# Reshaping a minibinder for the Inhibitor I9 domain of SBT3.18

The target is the Inhibitor I9 domain of subtilisin-like protease SBT3.18 from Arabidopsis thaliana.

Target sequence: VYVVYLGANRLKNAALASSHHLHLLSKVFTSKDDAEQSMLYSYNNGFLGFSAKLNSTQAASLAKLNQVITVFKSKSLKLH

Starting binder: SEGLRRLRSLLRRIERVAPPDDARAARKIVNNIISVWREGDYAAAESTARGIAPIFEEVLREYENN

A model of the two together, with the target as the first chain:
């Protein structure tokens, strides 16, 4: 599991955060359904980011996007 | 800021126990929050620090053992 940090929550468009996170995920999957099923949690309270089930290649690809400040791996994240 | 102070304390612990890539990622997050605070947006920095803290605590649980 990886956590993708997008930044401080300064935006008042938190209602659109989940669709933006799915959009970013879809760049590293071949289908939007697979991207949607990989997402574990979308953080829109406190900070902007999401957690997803990714392999290391997908995580590296996300880390190259200019919207992504960083990614990190965790084996034990179980946030709901 | 209390939330940022707590988060910096958690970061120091992560840097001691986590692999270099994870420690580097955690520091990037904290540095980003500090830059928001330095820009004068104290509420956003505090809110973000408080939102990240549970994630840092989970990372510490993974590496420090309970």
């Amino acid at each position: 599991v990886y956590v993708v940090y997008l930044g401080a929550n300064r935006l008042k468009n938190a209602a659109l955060a989940s669709s933006h996170h799915l959009h970013l995920l879809s760049k590293v999957f071949t289908s939007k359904d697979d991207a949607e099923q990989s997402m574990l949690y979308s953080y829109n309270n406190g900070f902007l980011g999401f957690s997803a089930k990714l392999n290391s290649t997908q995580a590296a690809s996300l880390a190259k996007l200019n919207q992504v400040i960083t990614v990190f791996k965790s084996k034990s994240l179980k946030l709901h | 800021s209390e939330g940022l102070r707590r988060l910096r304390s958690l970061l120091r612990r992560i840097e001691r126990v986590a692999p270099p890539d994870d420690a580097r990622a955690a520091r990037k997050i904290v540095n980003n929050i500090i830059s928001v605070w330095r820009e004068g947006d104290y509420a956003a920095a505090e809110s973000t620090a408080r939102g990240i803290a549970p994630i840092f605590e989970e990372v510490l649980r993974e590496y420090e053992n309970n």

Every structure here is computed, and every verdict on binding is a prediction drawn from a modeled interface, not a measurement.

## I29F, I52F and E62Y

What happens when the binder takes three aromatic swaps, I29F, I52F and E62Y? Predicted binding is far weaker, and the starting design remains the baseline.

Both isoleucines lie against the target's Y5, with I29 also reaching T70 and F72, and I52 reaching F47. Binder E62 hydrogen-bonds to target S74 and the backbone of K75. The new design cannot be placed reliably on the target. The rings may crowd a close fit, but no single swap can be blamed.

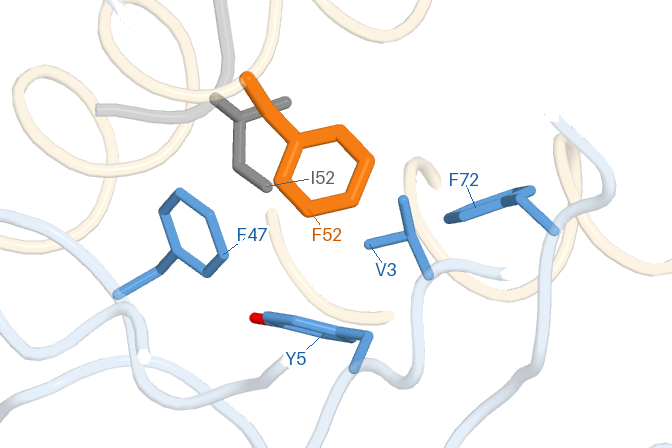
The I52F swap, with the old side chain in gray, the new one in orange, and target residues V3, Y5, F47 and F72 in blue. These views use one predicted model apiece and draw its polar contacts as dashes; some don't hold up in repeat predictions, and the text doesn't count them.

## D22Q

What does D22Q do in the binder's second helix? This design is predicted to bind better and becomes the baseline.

The aspartate only grazes target F72 and K73. Glutamine, longer and uncharged, rests against K73 and hydrogen-bonds to its backbone, so extra reach is a plausible explanation. Elsewhere, binder A26 meets target F72, while binder E58 and E62 gain hydrogen bonds to target S76.

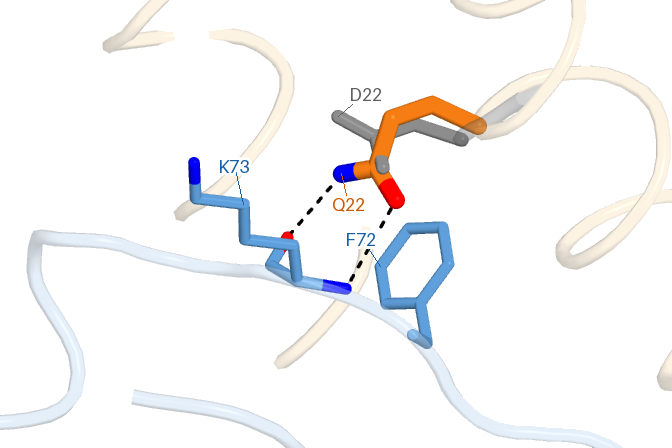
The D22Q swap beside target F72 and K73.

## Q22Y, E39D and V59L

How does the baseline respond to Q22Y, E39D and V59L together? The predicted effect is probably negative, so the swaps are set aside.

Each new side chain keeps its predecessor's target partner: Y22 bonds to the K73 backbone, D39 forms a salt bridge with R10, and L59 touches F72. Packing shifts elsewhere, with both gains and losses, and the contacts offer no clear explanation.

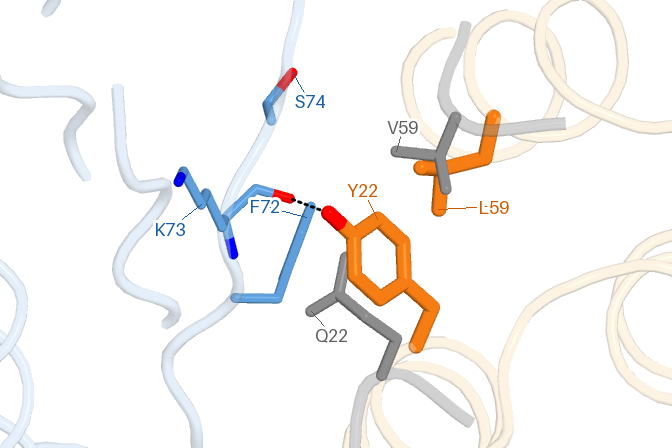
The Q22Y and V59L swaps with target F72, K73 and S74.

## A44E

Does A44E, an added acid in the third helix, make a difference? Predicted binding is about the same, and alanine stays.

A44 sits at the fringe of target A8, N9 and R10. Glutamate reaches far enough to lean on R10 but forms no salt bridge here. Putting opposite charges near each other does not guarantee a gain.

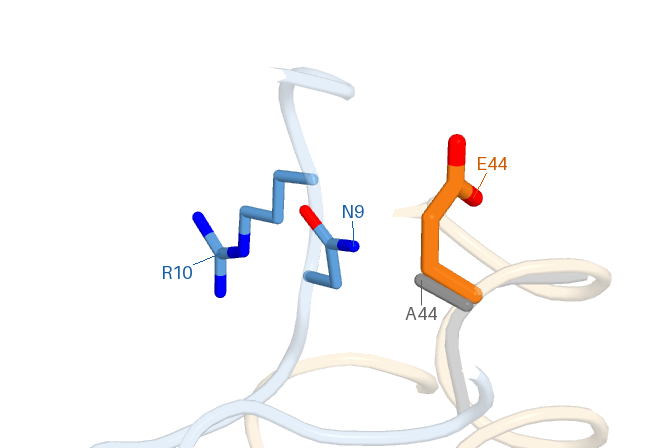
The A44E swap near target N9 and R10.

## V36L, A44E and T48E

What if A44E comes with V36L and T48E? The design is predicted to bind worse, and the baseline holds.

Binder E44 now forms a salt bridge with target R10, but binder E39 loses its own. L36 gives up valine's packing against target A8 and R10. Binder E48 hydrogen-bonds to target Y5 and touches target L48, replacing threonine's packing against Y5, A8 and F47 and its bonds to the G46 backbone. The lost contacts may together outweigh the new ones.

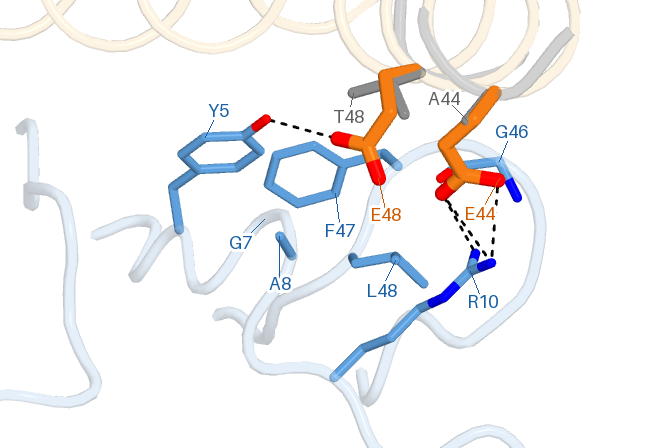
The T48E and A44E swaps among target Y5, A8, R10, G46, F47 and L48.

## P54I

Proline often strains a helix, so what comes of P54I in the third one? The predicted effect is roughly neutral, and the swap is not kept.

P54 makes no lasting contact with the target, and isoleucine merely brushes target H80. Some contacts fade elsewhere, including the hydrogen bond from binder E58 to target S76. The position seems too peripheral to matter much.

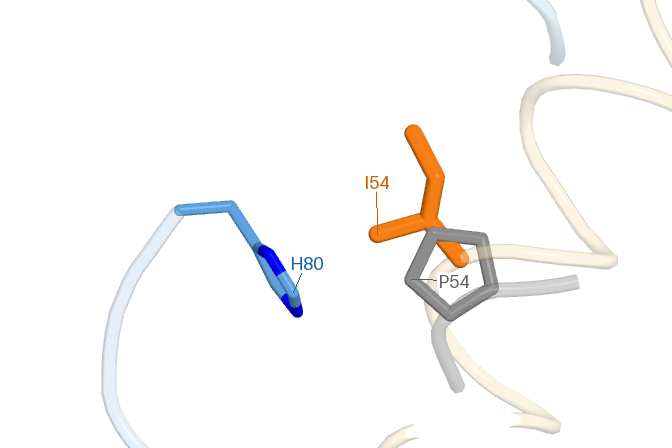
The P54I swap beside target H80.

## N32I

What follows when N32I puts a hydrophobic side chain in the middle of the second helix? Predicted binding becomes far weaker, so asparagine stays.

Binder N32 lies against target Y5 and I69 and hydrogen-bonds to Y5. With isoleucine, no dependable bound arrangement emerges. Its branched hydrocarbon cannot partner the tyrosine hydroxyl, suggesting that this spot needs asparagine's polarity, its shape, or both.

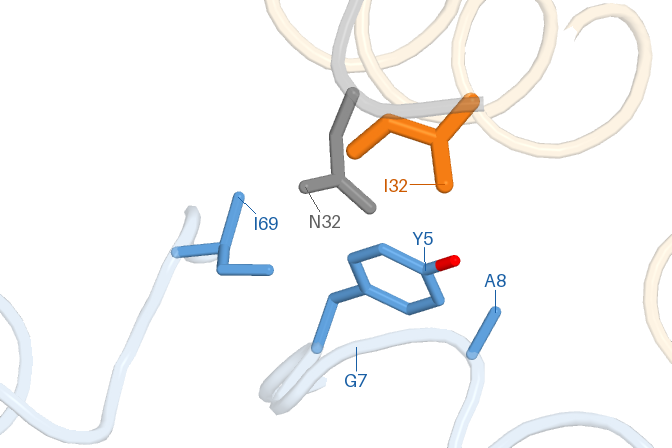
The N32I swap with target Y5, G7, A8 and I69.

## N32V, V36F and G51F

Where do N32V, V36F and G51F take the design? It is predicted to bind far worse, and none of the swaps carries forward.

In the baseline, N32 bonds to target Y5, V36 fits against target A8 and R10, and G51 skims target F47. The new complex is too uncertain to read contacts from. Valine, like isoleucine, removes the amide at position 32, which makes it a suspect, though either phenylalanine could contribute.

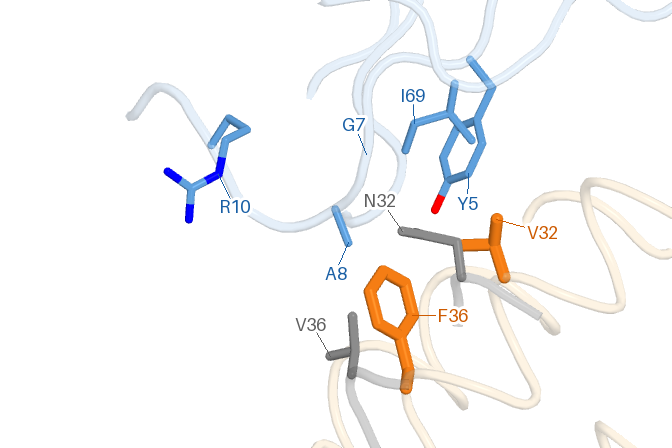
The N32V and V36F swaps with target Y5, G7, A8, R10 and I69.

## T48A

What about trimming a third-helix side chain with T48A? Predicted binding is far stronger, making this the new baseline.

Threonine touches target Y5, A8 and F47, and bonds to the G46 backbone through both its side chain and its own backbone. Alanine keeps just the A8 contact and the bond between backbones. The contacts alone do not explain the gain. Perhaps space is tight, and a methyl group lets the helix settle without burying a polar group. That would also fit the setback in the design containing T48E.

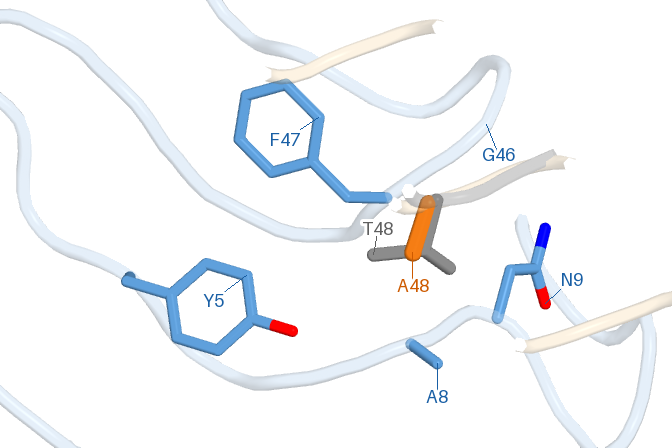
The T48A swap among target Y5, A8, N9, G46 and F47.

## G51F

How does G51F fare by itself? Predicted binding hardly moves, and the baseline keeps glycine.

Where glycine scarcely reaches target F47, the ring spreads across N45, G46 and F47. However, binder A48 loses its backbone bond to target G46, and binder V36 and A44 leave target R10, so gains and losses may cancel. Tolerance here points toward N32V or V36F in the earlier triple swap, although the baseline has since changed.

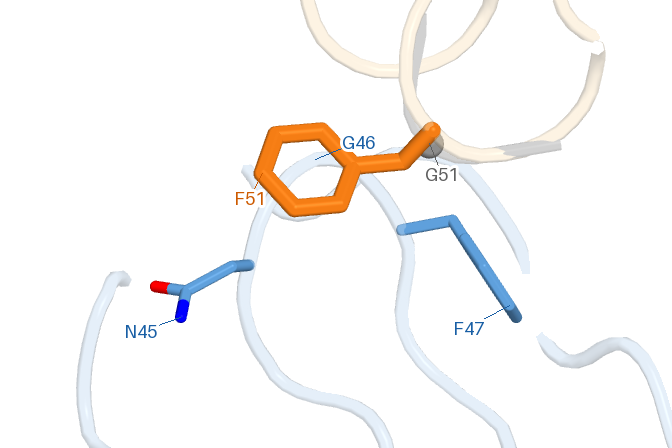
The G51F swap against target N45, G46 and F47.

## Q22Y, D41E and F56V

What is the combined effect of Q22Y, D41E and F56V? The predicted effect is positive, and all three join the baseline.

Y22 rests on target F72, as glutamine does in the previous baseline, but lacks the bond to the K73 backbone. In the binder's loop, E41 keeps aspartate's salt bridge with target R10 and adds packing along that arginine. V56 gives up phenylalanine's contact with target F72. The longer acid may help, but the credit cannot be divided, and Q22Y also appears in an earlier design that probably loses ground.

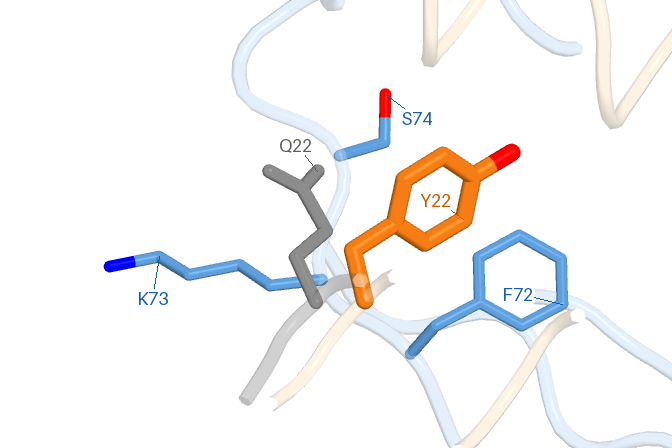
The Q22Y swap near target F72, K73 and S74.

## E41Q

What happens when E41Q takes the charge off that loop residue? The design is predicted to bind about equally well, and E41 stays.

Glutamine loses the salt bridge but still lies along target R10. The charge at position 41 therefore looks dispensable, perhaps because binder E39 already supplies an acidic partner.

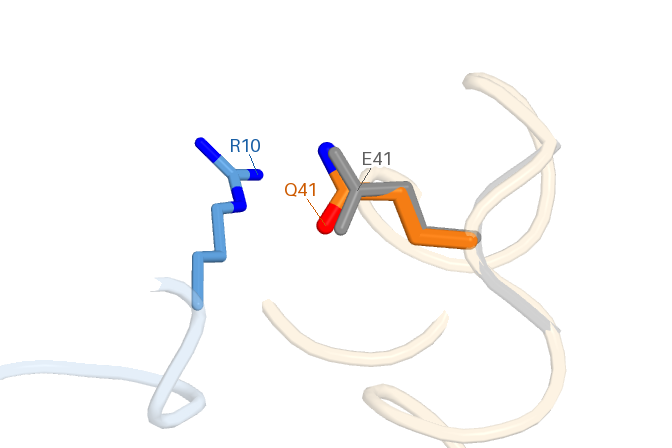
The E41Q swap beside target R10.

## V36Q

And what does glutamine do in the second helix, as V36Q? Predicted binding is slightly weaker, so valine is retained.

Valine nestles against target A8 and R10, whereas glutamine only grazes A8. The target's R10 also loses its salt bridge with binder E39 and its packing with binder E41. Valine may help position the arginine, an idea consistent with the loss of the same bridge in the design containing V36L.

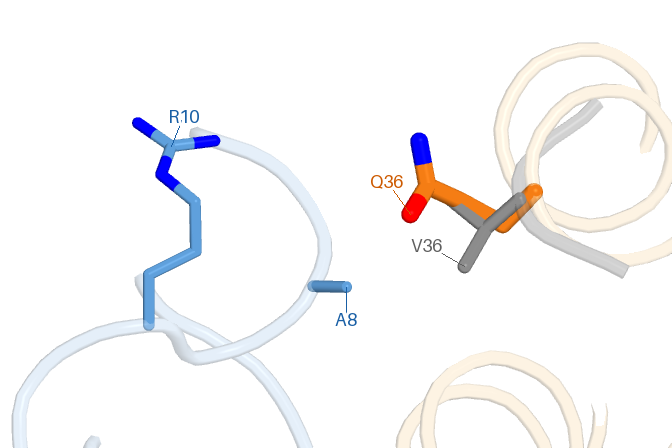
The V36Q swap with target A8 and R10.

## A48N, I52F and R61E

How do A48N, I52F and R61E play out along the third helix? The predicted effect is strongly negative, leaving the baseline unchanged.

N48 keeps alanine's contact with target A8, adds N9 and G46, and hydrogen-bonds to the N9 backbone. Yet F52 loses isoleucine's packing against target Y5 and F47, and the binder shifts position. Neither residue at position 61 engages the target steadily. Extra bulk at 48 or 52 may displace the helix, though this design cannot separate their effects.

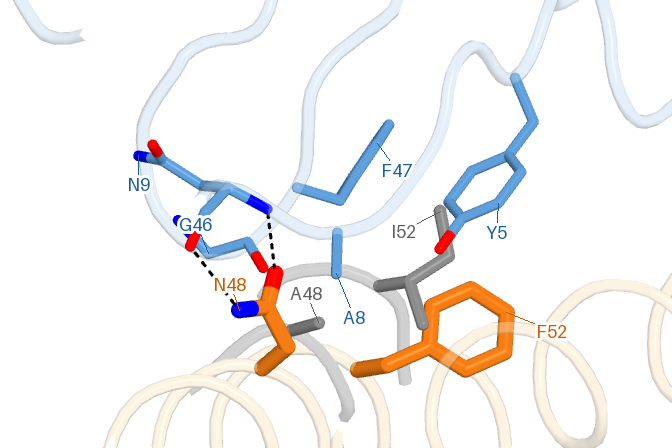
The A48N and I52F swaps among target Y5, A8, N9, G46 and F47.

## What this target wants from a binder

The best design carries D22Y, D41E, T48A and F56V relative to the start. It is predicted to bind far better than the starting binder, and its interface is modeled with confidence.

Final binder: SEGLRRLRSLLRRIERVAPPDYARAARKIVNNIISVWREGEYAAAESAARGIAPIVEEVLREYENN

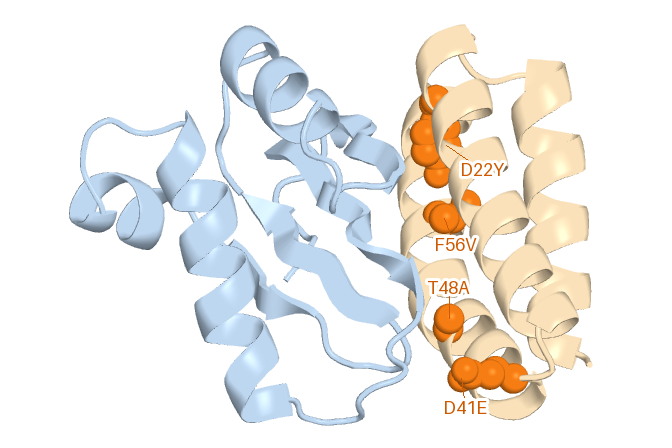
The whole final complex, with the target in pale blue, the binder in pale orange, and side chains that differ from the start as orange spheres.

The predictions favor a center of aliphatic side chains, binder I29, I52, I55 and V59, covering the target's aromatic patch of Y5, Y43, F47 and F72. Beside it, the clearest single-swap evidence supports a small alanine at binder position 48 and an asparagine at 32 that hydrogen-bonds to target Y5.

Around target R10, they favor compact V36, acidic E39, and glutamate or glutamine at binder position 41. At the other edge, binder Y22 meets target F72, and binder E62 bonds to target S74 and the neighboring backbone, though neither residue is tested alone.

The predictions argue against a hydrophobic swap at 32 and glutamine at 36. Less directly, they discourage larger polar residues at 48 and phenylalanine at 52, which appear only in combinations. Added contacts at 44, 51 and 54 bring no clear predicted benefit, so a close central fit seems to matter more than a wider footprint.